Recognition of a UPF0102 protein by a designed nanobody

The site on the UPF0102 protein SAMN05216323_106718, from Bacteroidota, posed a problem of mixed chemistry. Its helical surface set lysines and glutamates among nonpolar side chains, and the adjoining strand and loops were similarly varied. A binder had to cover the nonpolar groups without leaving their charged neighbours stripped of water and short of partners.

Target sequence: MDARFELGKVGEAKALEFLVANHFEILETNWLHGHKELDIVARKDGLIHVVEVKTRASAYHEEPKEAVNRRKQKNIVEAADAFIVKHKLLEEVQFDIVSIVIEPVTGKMELEYIPDAFYPGL

Starting nanobody (VHH) sequence: QVQLVESGGGLVQAGGSLRLSCAASGSTFYIIAMGWYRQAPGKQREVVATSFLSGGINYADSVKGRFTISRDNDKNTVDLQMNNLKPEDTADYYCRALALSRGAGAPYYWGQGTQVTVSS

Structure prediction before any mutation:
């Protein structure tokens, strides 16, 4: 009975668990600003981390590693700016990726944390 | 919405034991972590122990070997067994849950707190 909704939820849960276990303070999850969404906003070591969570099942023809595309990066940066302004935060912002690949047969998860994965464009 | 109800606080002699319990209730929720924090008068609130849904556990250095956290996922409860208590363990103890939410998250939920006093 599991849908794709369940796969994404499991991935977000795993990402949050990883972040908390590594002493991040979670400030927000699934924050909406217009049509844009921030997956996780967290704080650690004087930085605000805007964390994008990518979850996929491994498949026979796996894609090469993929970055967040330029349009999505722009949307994340704009939403992050709105978040910073709304909450009057002063810390520098870092954009990270947590990539989770789930083996469909075993259910085993592989998590990769990619700090500082992209930068605000000009 | 997640509600947290703590129990088990009180007055205990140094060297004694106390068991705190916290039960989470509410509508459908997906709790990633449950744990205990404490705040002594004039001090900052500090983490005591955290139990993760995956089974991972973290303890503050000051309580390792004396305190044991346990979680019952079927009942959505987390207990803190506190042994060999010391006067410096005197504090308000707070249960905290991190729950996965949709759309607009205050990701943390706090209990009302329960007072623990350890007398010498």
């Amino acid at each position: 009975m599991d849908a794709r909704f369940e796969l994404g939820k499991v991935g977000e849960a795993k990402a949050l668990e990883f972040l908390v276990a590594n002493h991040f303070e979670i400030l927000e999850t699934n924050w909406l600003h217009g049509h844009k969404e921030l997956d996780i906003v967290a704080r650690k070591d004087g930085l605000i981390h805007v964390v994008e969570v990518k979850t996929r099942a491994s498949a026979y023809h796996e894609e090469p590693k993929e970055a967040v595309n330029r349009r999505k990066q722009k949307n994340i940066v704009e939403a992050a700016d709105a978040f910073i302004v709304k909450h009057k935060l002063l810390e520098e912002v870092q954009f990270d990726i947590v990539s989770i690949v789930i083996e469909p047969v075993t259910g085993k998860m592989e998590l990769e944390y990619i700090p500082d994965a992209f930068y605000p464009g000009l | 919405q997640v509600q947290l109800v703590e129990s088990g606080g009180g007055l205990v002699q140094a060297g004694g034991s106390l068991r705190l319990s916290c039960a989470a209730s509410g509508s459908t929720f997906y709790i990633i972590a449950m744990g205990w924090y404490r705040q002594a008068p004039g001090k900052q609130r500090e983490v005591v122990a955290t139990s993760f849904l995956s089974g991972g556990i973290n303890y503050a250095d000051s309580v390792k070997g004396r305190f044991t956290i346990s979680r019952d996922n079927d009942k959505n409860t987390v207990d803190l067994q506190m042994n060999n208590l010391k006067p410096e363990d005197t504090a308000d103890y707070y249960c905290r849950a991190l729950a996965l939410s949709r759309g607009a998250g205050a990701p943390y939920y706090w209990g009302q707190g329960t007072q623990v006093t350890v007398s010498s």

Every structure and binding outcome described here was predicted by computation, and none was measured. Residues are numbered sequentially along each chain, without an antibody numbering scheme, and CDR1, CDR2 and CDR3 are the nanobody's three binding loops. Each candidate was made from the current lead and compared with it. The first lead was the starting design, which could not be placed on the target with confidence.

Candidate 1. The edit F52Y added a hydroxyl to the ring of Phe52 in CDR2, a residue with no assignable contacts in the starting model. Predicted binding was reduced, and the edit was dropped. Tyr52 had no reliable placement either, so the contacts offered no explanation.

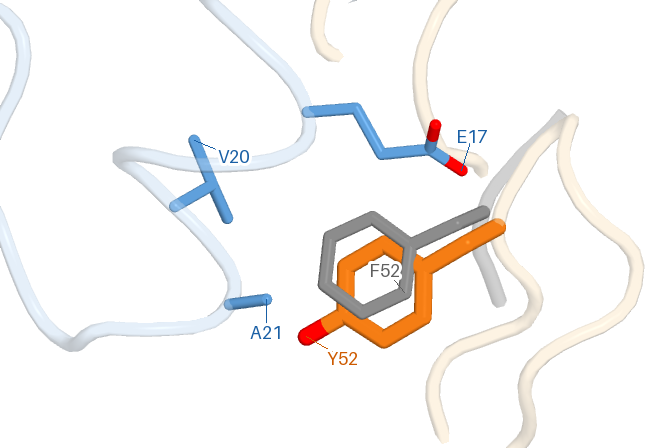
The F52Y edit is shown with target Glu17, Val20 and Ala21, with the old side chain in gray, the new one in orange and target residues in blue. In every panel, a dashed line is a polar contact in that particular model; the text follows the consensus of the predictions, so the two can differ.

Candidate 2. L100Y and R102Y put tyrosines in place of the aliphatic Leu100 and the cationic Arg102 in CDR3, neither of which had known partners. The pair reduced predicted binding and was set aside. The complex remained ill defined, and the loss could not be traced to either edit.

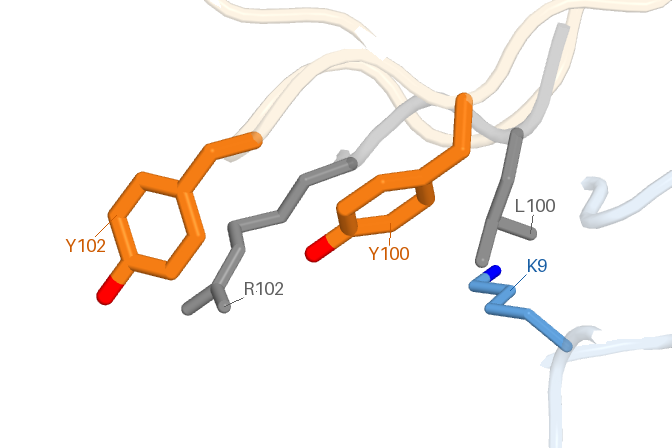
L100Y and R102Y are shown with target Lys9, with the old binder superimposed on the new pose.

Candidate 3. I32T made Ile32 in CDR1 smaller and more polar, while P107L removed the backbone constraint of Pro107 in CDR3. What the old residues touched was uncertain. Predicted binding was reduced, so the starting design remained the lead. No dependable interface emerged to show why.

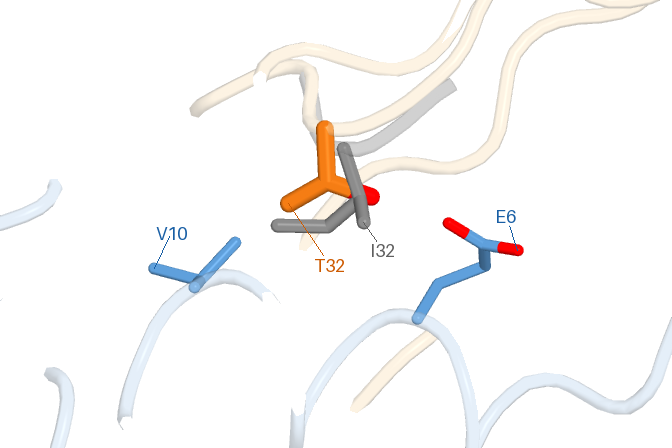
I32T is shown with target Glu6 and Val10, with the old binder superimposed on the new pose.

Candidate 4. S54G removed the side chain of Ser54 in CDR2, and L100Y again made Leu100 aromatic, both at positions without established contacts. The result was reduced predicted binding, and neither edit was kept. The placement stayed unresolved. Both candidates carrying Tyr100 had now lost ground, which cast suspicion on it, although it had not been tested alone.

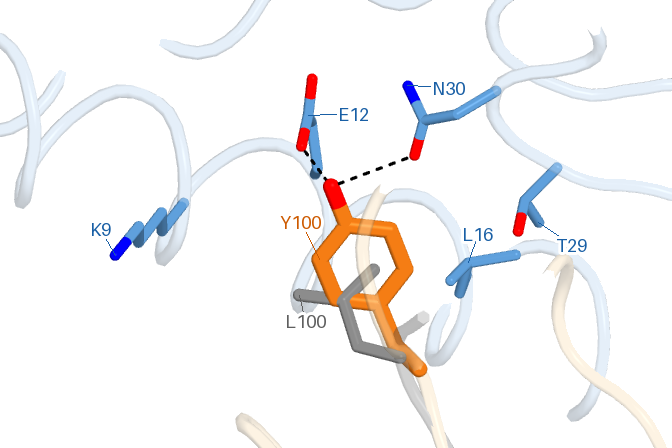
L100Y is shown with target Lys9, Glu12, Leu16, Thr29 and Asn30.

Candidate 5. G103R gave a long, positively charged side chain to Gly103 in CDR3, whose surroundings were undetermined. Predicted binding was essentially unchanged, and the lead kept its glycine. Arg103 found no identifiable partner, and extra charge at this position seemed to offer little.

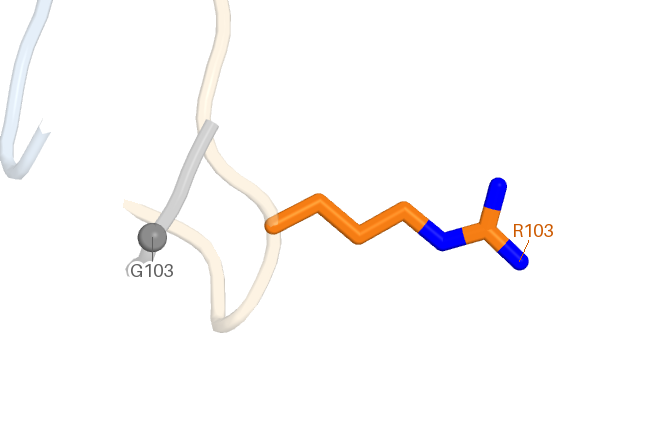
G103R is shown with the old binder superimposed on the new pose and no target residue near enough to draw.

Candidate 6. A106L enlarged Ala106 in CDR3, another residue whose contacts could not be read. This reduced predicted binding, and alanine was retained. The larger side chain may have been hard to accommodate, but the model was too uncertain to establish that.

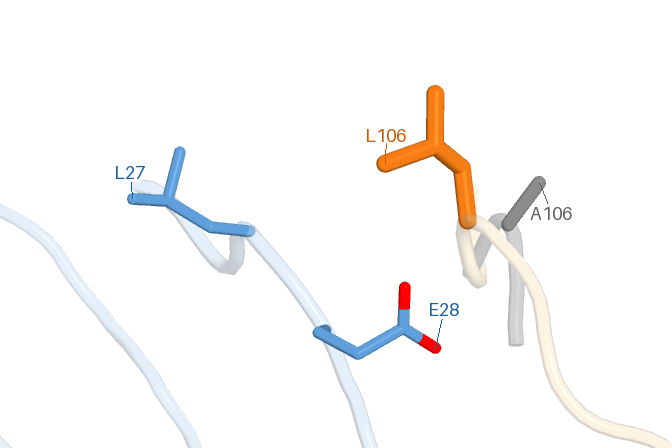
A106L is shown with target Leu27 and Glu28.

Candidate 7. I32K introduced a charge at Ile32 in CDR1, and P107M replaced Pro107 in CDR3 with a flexible, nonpolar residue. Neither old side chain had a defined partner. Predicted binding was reduced, and both edits were discarded. With the binder's orientation still in doubt, the cause remained open.

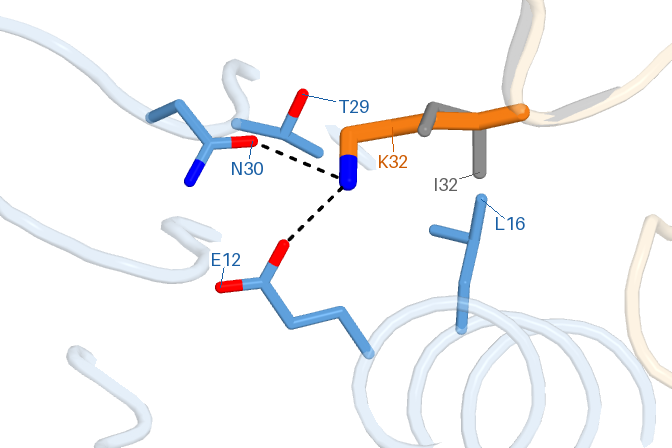
I32K is shown with target Glu12, Leu16, Thr29 and Asn30, with the old binder superimposed on the new pose.

Candidate 8. P107R exchanged Pro107 in CDR3, still without assignable contacts, for arginine. Predicted binding was improved, and this candidate became the current lead. The binder now took a definable position, with Arg107 forming a salt bridge to target Glu28. That charge pairing probably helped to locate the loop. Leucine and methionine could not have made it, though their earlier results were confounded by edits at binder position 32.

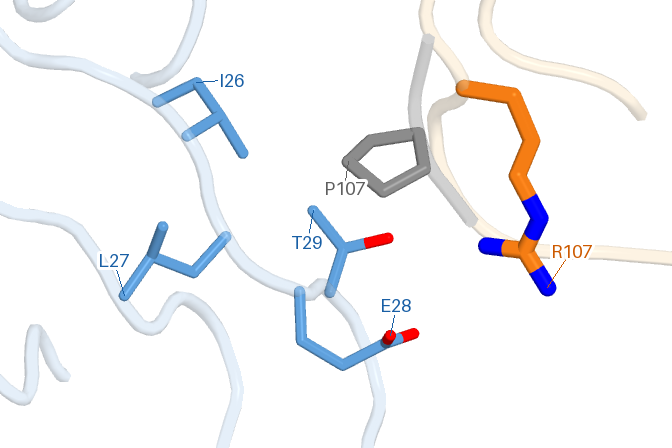
P107R is shown with target Ile26, Leu27, Glu28 and Thr29.

Candidate 9. L53I substituted an isomer for Leu53 in CDR2, whose backbone made a hydrogen bond to target Glu17. Predicted binding was sharply reduced, and leucine stayed. The variant could no longer be placed reliably. Isoleucine branches closer to the main chain than leucine does, so it may have disturbed the loop shape that presented the backbone to the glutamate.

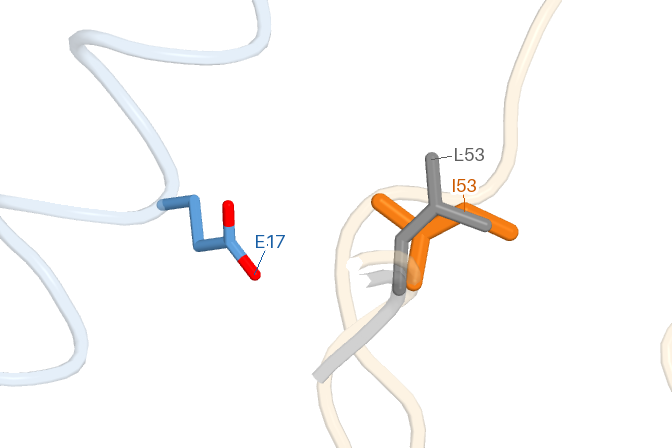
L53I is shown with target Glu17.

Candidate 10. N58K lengthened and charged the side chain of Asn58 in CDR2, which was hydrogen bonded to the backbone of target Ala21. The edit left predicted binding about unchanged and was not adopted. Lys58 preserved the hydrogen bond and also rested against Ala21, while binder Phe29 lost its contact with target Lys9. The gain and the loss may have offset each other.

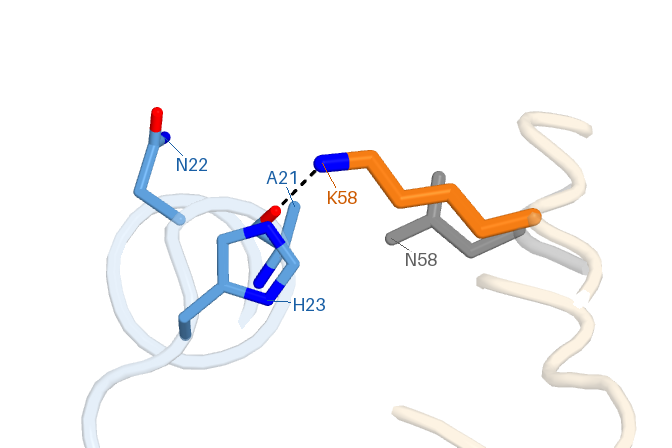
N58K is shown with target Ala21, Asn22 and His23.

Candidate 11. Y108L replaced Tyr108 in CDR3, which lay against target Ile26 and made a hydrogen bond to its backbone. A large reduction in predicted binding followed, and the lead kept its tyrosine. No trustworthy arrangement remained with Leu108. Leucine has neither a flat ring nor a hydroxyl, which suggested that nonpolar bulk alone was insufficient beside this strand of the target.

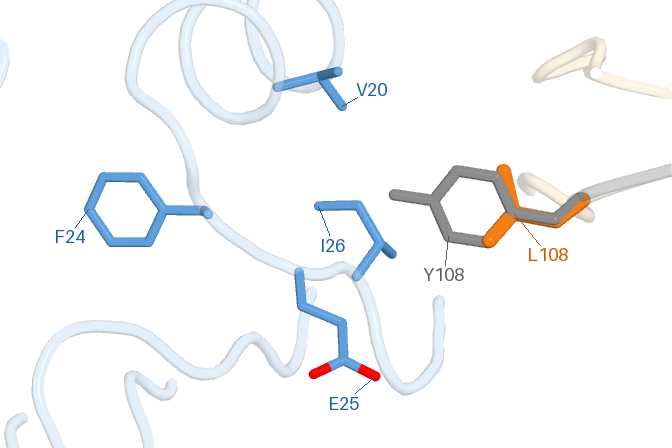
Y108L is shown with target Val20, Phe24, Glu25 and Ile26, with the variant superimposed on the earlier design's pose.

Candidate 12. Y30N and F52N exchanged two aromatic residues for asparagines. Tyr30 in CDR1 had covered target Val10 and Ala13, and Phe52 in CDR2 had lain over target Glu17, Val20 and Ala21. Predicted binding was greatly reduced, and the pair was rejected. The complex lost its definition, plausibly because small polar amides could not replace rings on the helix's nonpolar surface. The share due to each edit was unknown.

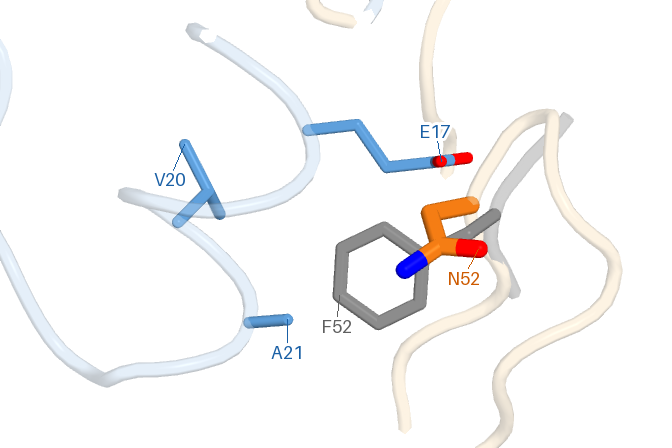
F52N is shown with target Glu17, Val20 and Ala21, with the variant superimposed on the earlier design's pose.

Candidate 13. S101R and A104D placed opposite charges in CDR3, where Ser101 and Ala104 only grazed target Lys9. With predicted binding practically unchanged, the current lead stood. Arg101 and Asp104 were just as peripheral, and the aspartate made no salt bridge to the lysine. Both side chains probably remained largely in solvent.

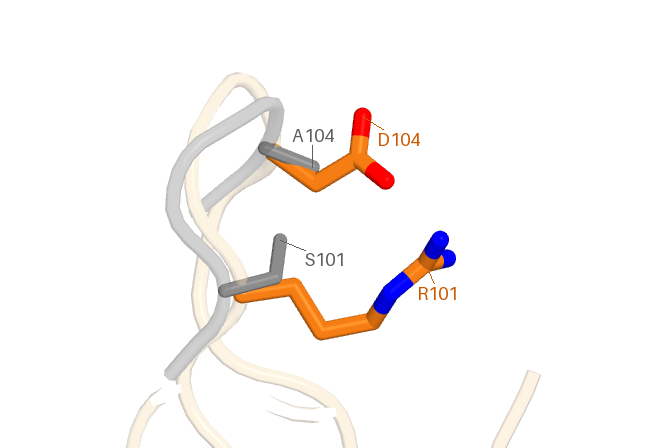
S101R and A104D are shown, with no target residue near enough to draw.

Candidate 14. Y30I put a branched aliphatic residue in place of Tyr30, which rested on target Val10 and Ala13. Alongside it, G105P constrained CDR3 at Gly105, which brushed target Thr29 and Asn30. Predicted binding was greatly improved, and both edits joined Arg107 in the current lead. Ile30 now lay against target Asp2 and Phe5, and Pro105 against target Asn30. Binder Thr28 gained contacts with target Arg4 and Phe5, binder Leu100 traded target Glu12 and Ala13 for Phe5, and binder Phe29 left target Lys9. A nonpolar cluster around Phe5, a stiffer CDR3 or both could have explained the gain, since neither edit was tried alone.

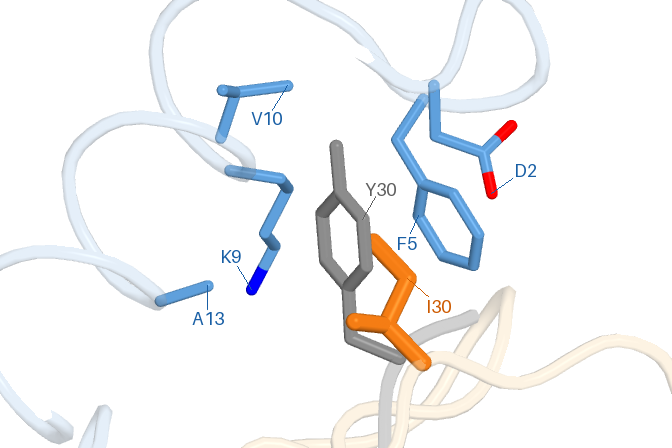
Y30I is shown with target Asp2, Phe5, Lys9, Val10 and Ala13.

Candidate 15. I30M replaced Ile30, which contacted target Asp2 and Phe5, with an unbranched residue. Y108H put a smaller ring at Tyr108, which contacted target Ile26 and bonded to its backbone. Together they strongly reduced predicted binding, and neither was carried forward. The new contacts could not be assigned. Histidine may have been too short to reproduce the tyrosine's hydrogen bond, consistent with the result for Y108L, but methionine could also have contributed.

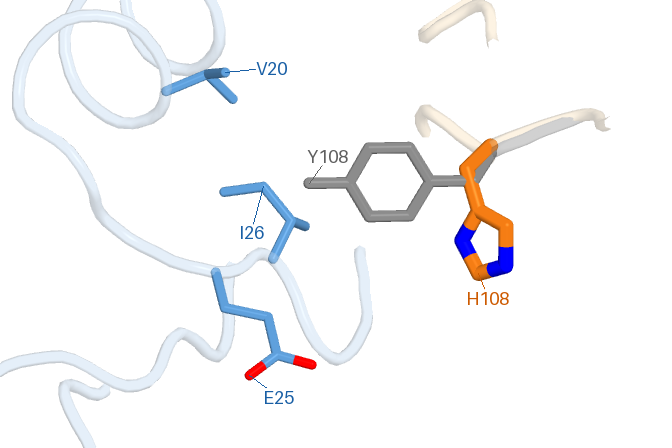
Y108H is shown with target Val20, Glu25 and Ile26, with the variant superimposed on the earlier design's pose.

The best design overall was candidate 14, carrying Y30I, G105P and P107R. Its predicted binding was greatly improved over that of the starting design, and its interface was modelled with moderate confidence.

Final nanobody sequence: QVQLVESGGGLVQAGGSLRLSCAASGSTFIIIAMGWYRQAPGKQREVVATSFLSGGINYADSVKGRFTISRDNDKNTVDLQMNNLKPEDTADYYCRALALSRGAPARYYWGQGTQVTVSS

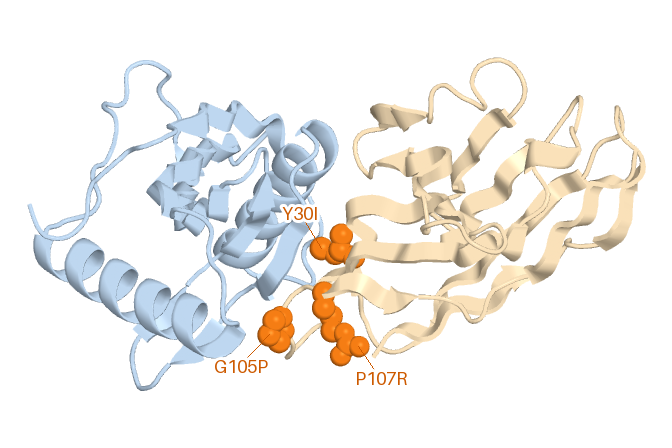
The whole final complex is shown with the target in pale blue, the binder in pale orange and the side chains that differ from the start as orange spheres.

The predictions favored a binder that engaged three parts of this target. Near the target's amino terminus, binder Thr28, Ile30, Leu100 and Arg102 gathered around Phe5, and Arg102 also made a hydrogen bond to the backbone of target Arg4. A branched nonpolar residue at binder position 30 was favored in combination with proline at 105.

Along the helix, the favored arrangement combined nonpolar cover with polar partners for target Glu17. Binder Ile32 lay on target Ala13, Leu16 and Glu17, and binder Phe52 on Glu17, Val20 and Ala21. The backbones of binder Leu53 and Ser54, together with the serine hydroxyl, made hydrogen bonds to that glutamate.

Along the strand and its adjoining loop, the predictions favored tyrosine at binder position 108, where it both contacted and hydrogen bonded to target Ile26. The small Ala106 of the binder bonded through its backbone to target Thr29, and Pro105 met target Asn30. Arginine was favored at 107, although the salt bridge to target Glu28 seen on its introduction was not among the final model's main contacts.

The single edits argued against a hydroxyl on the binder's Phe52, branching next to the backbone at 53, leucine's bulk at 106 and loss of the tyrosine at 108. Paired edits cautioned, less directly, against polar residues at 32, asparagines at 30 and 52, and tyrosine at 100. Added charges at 58, 101, 103 and 104 brought no clear predicted benefit, and the one new charge that was favored was the one modelled with an oppositely charged partner.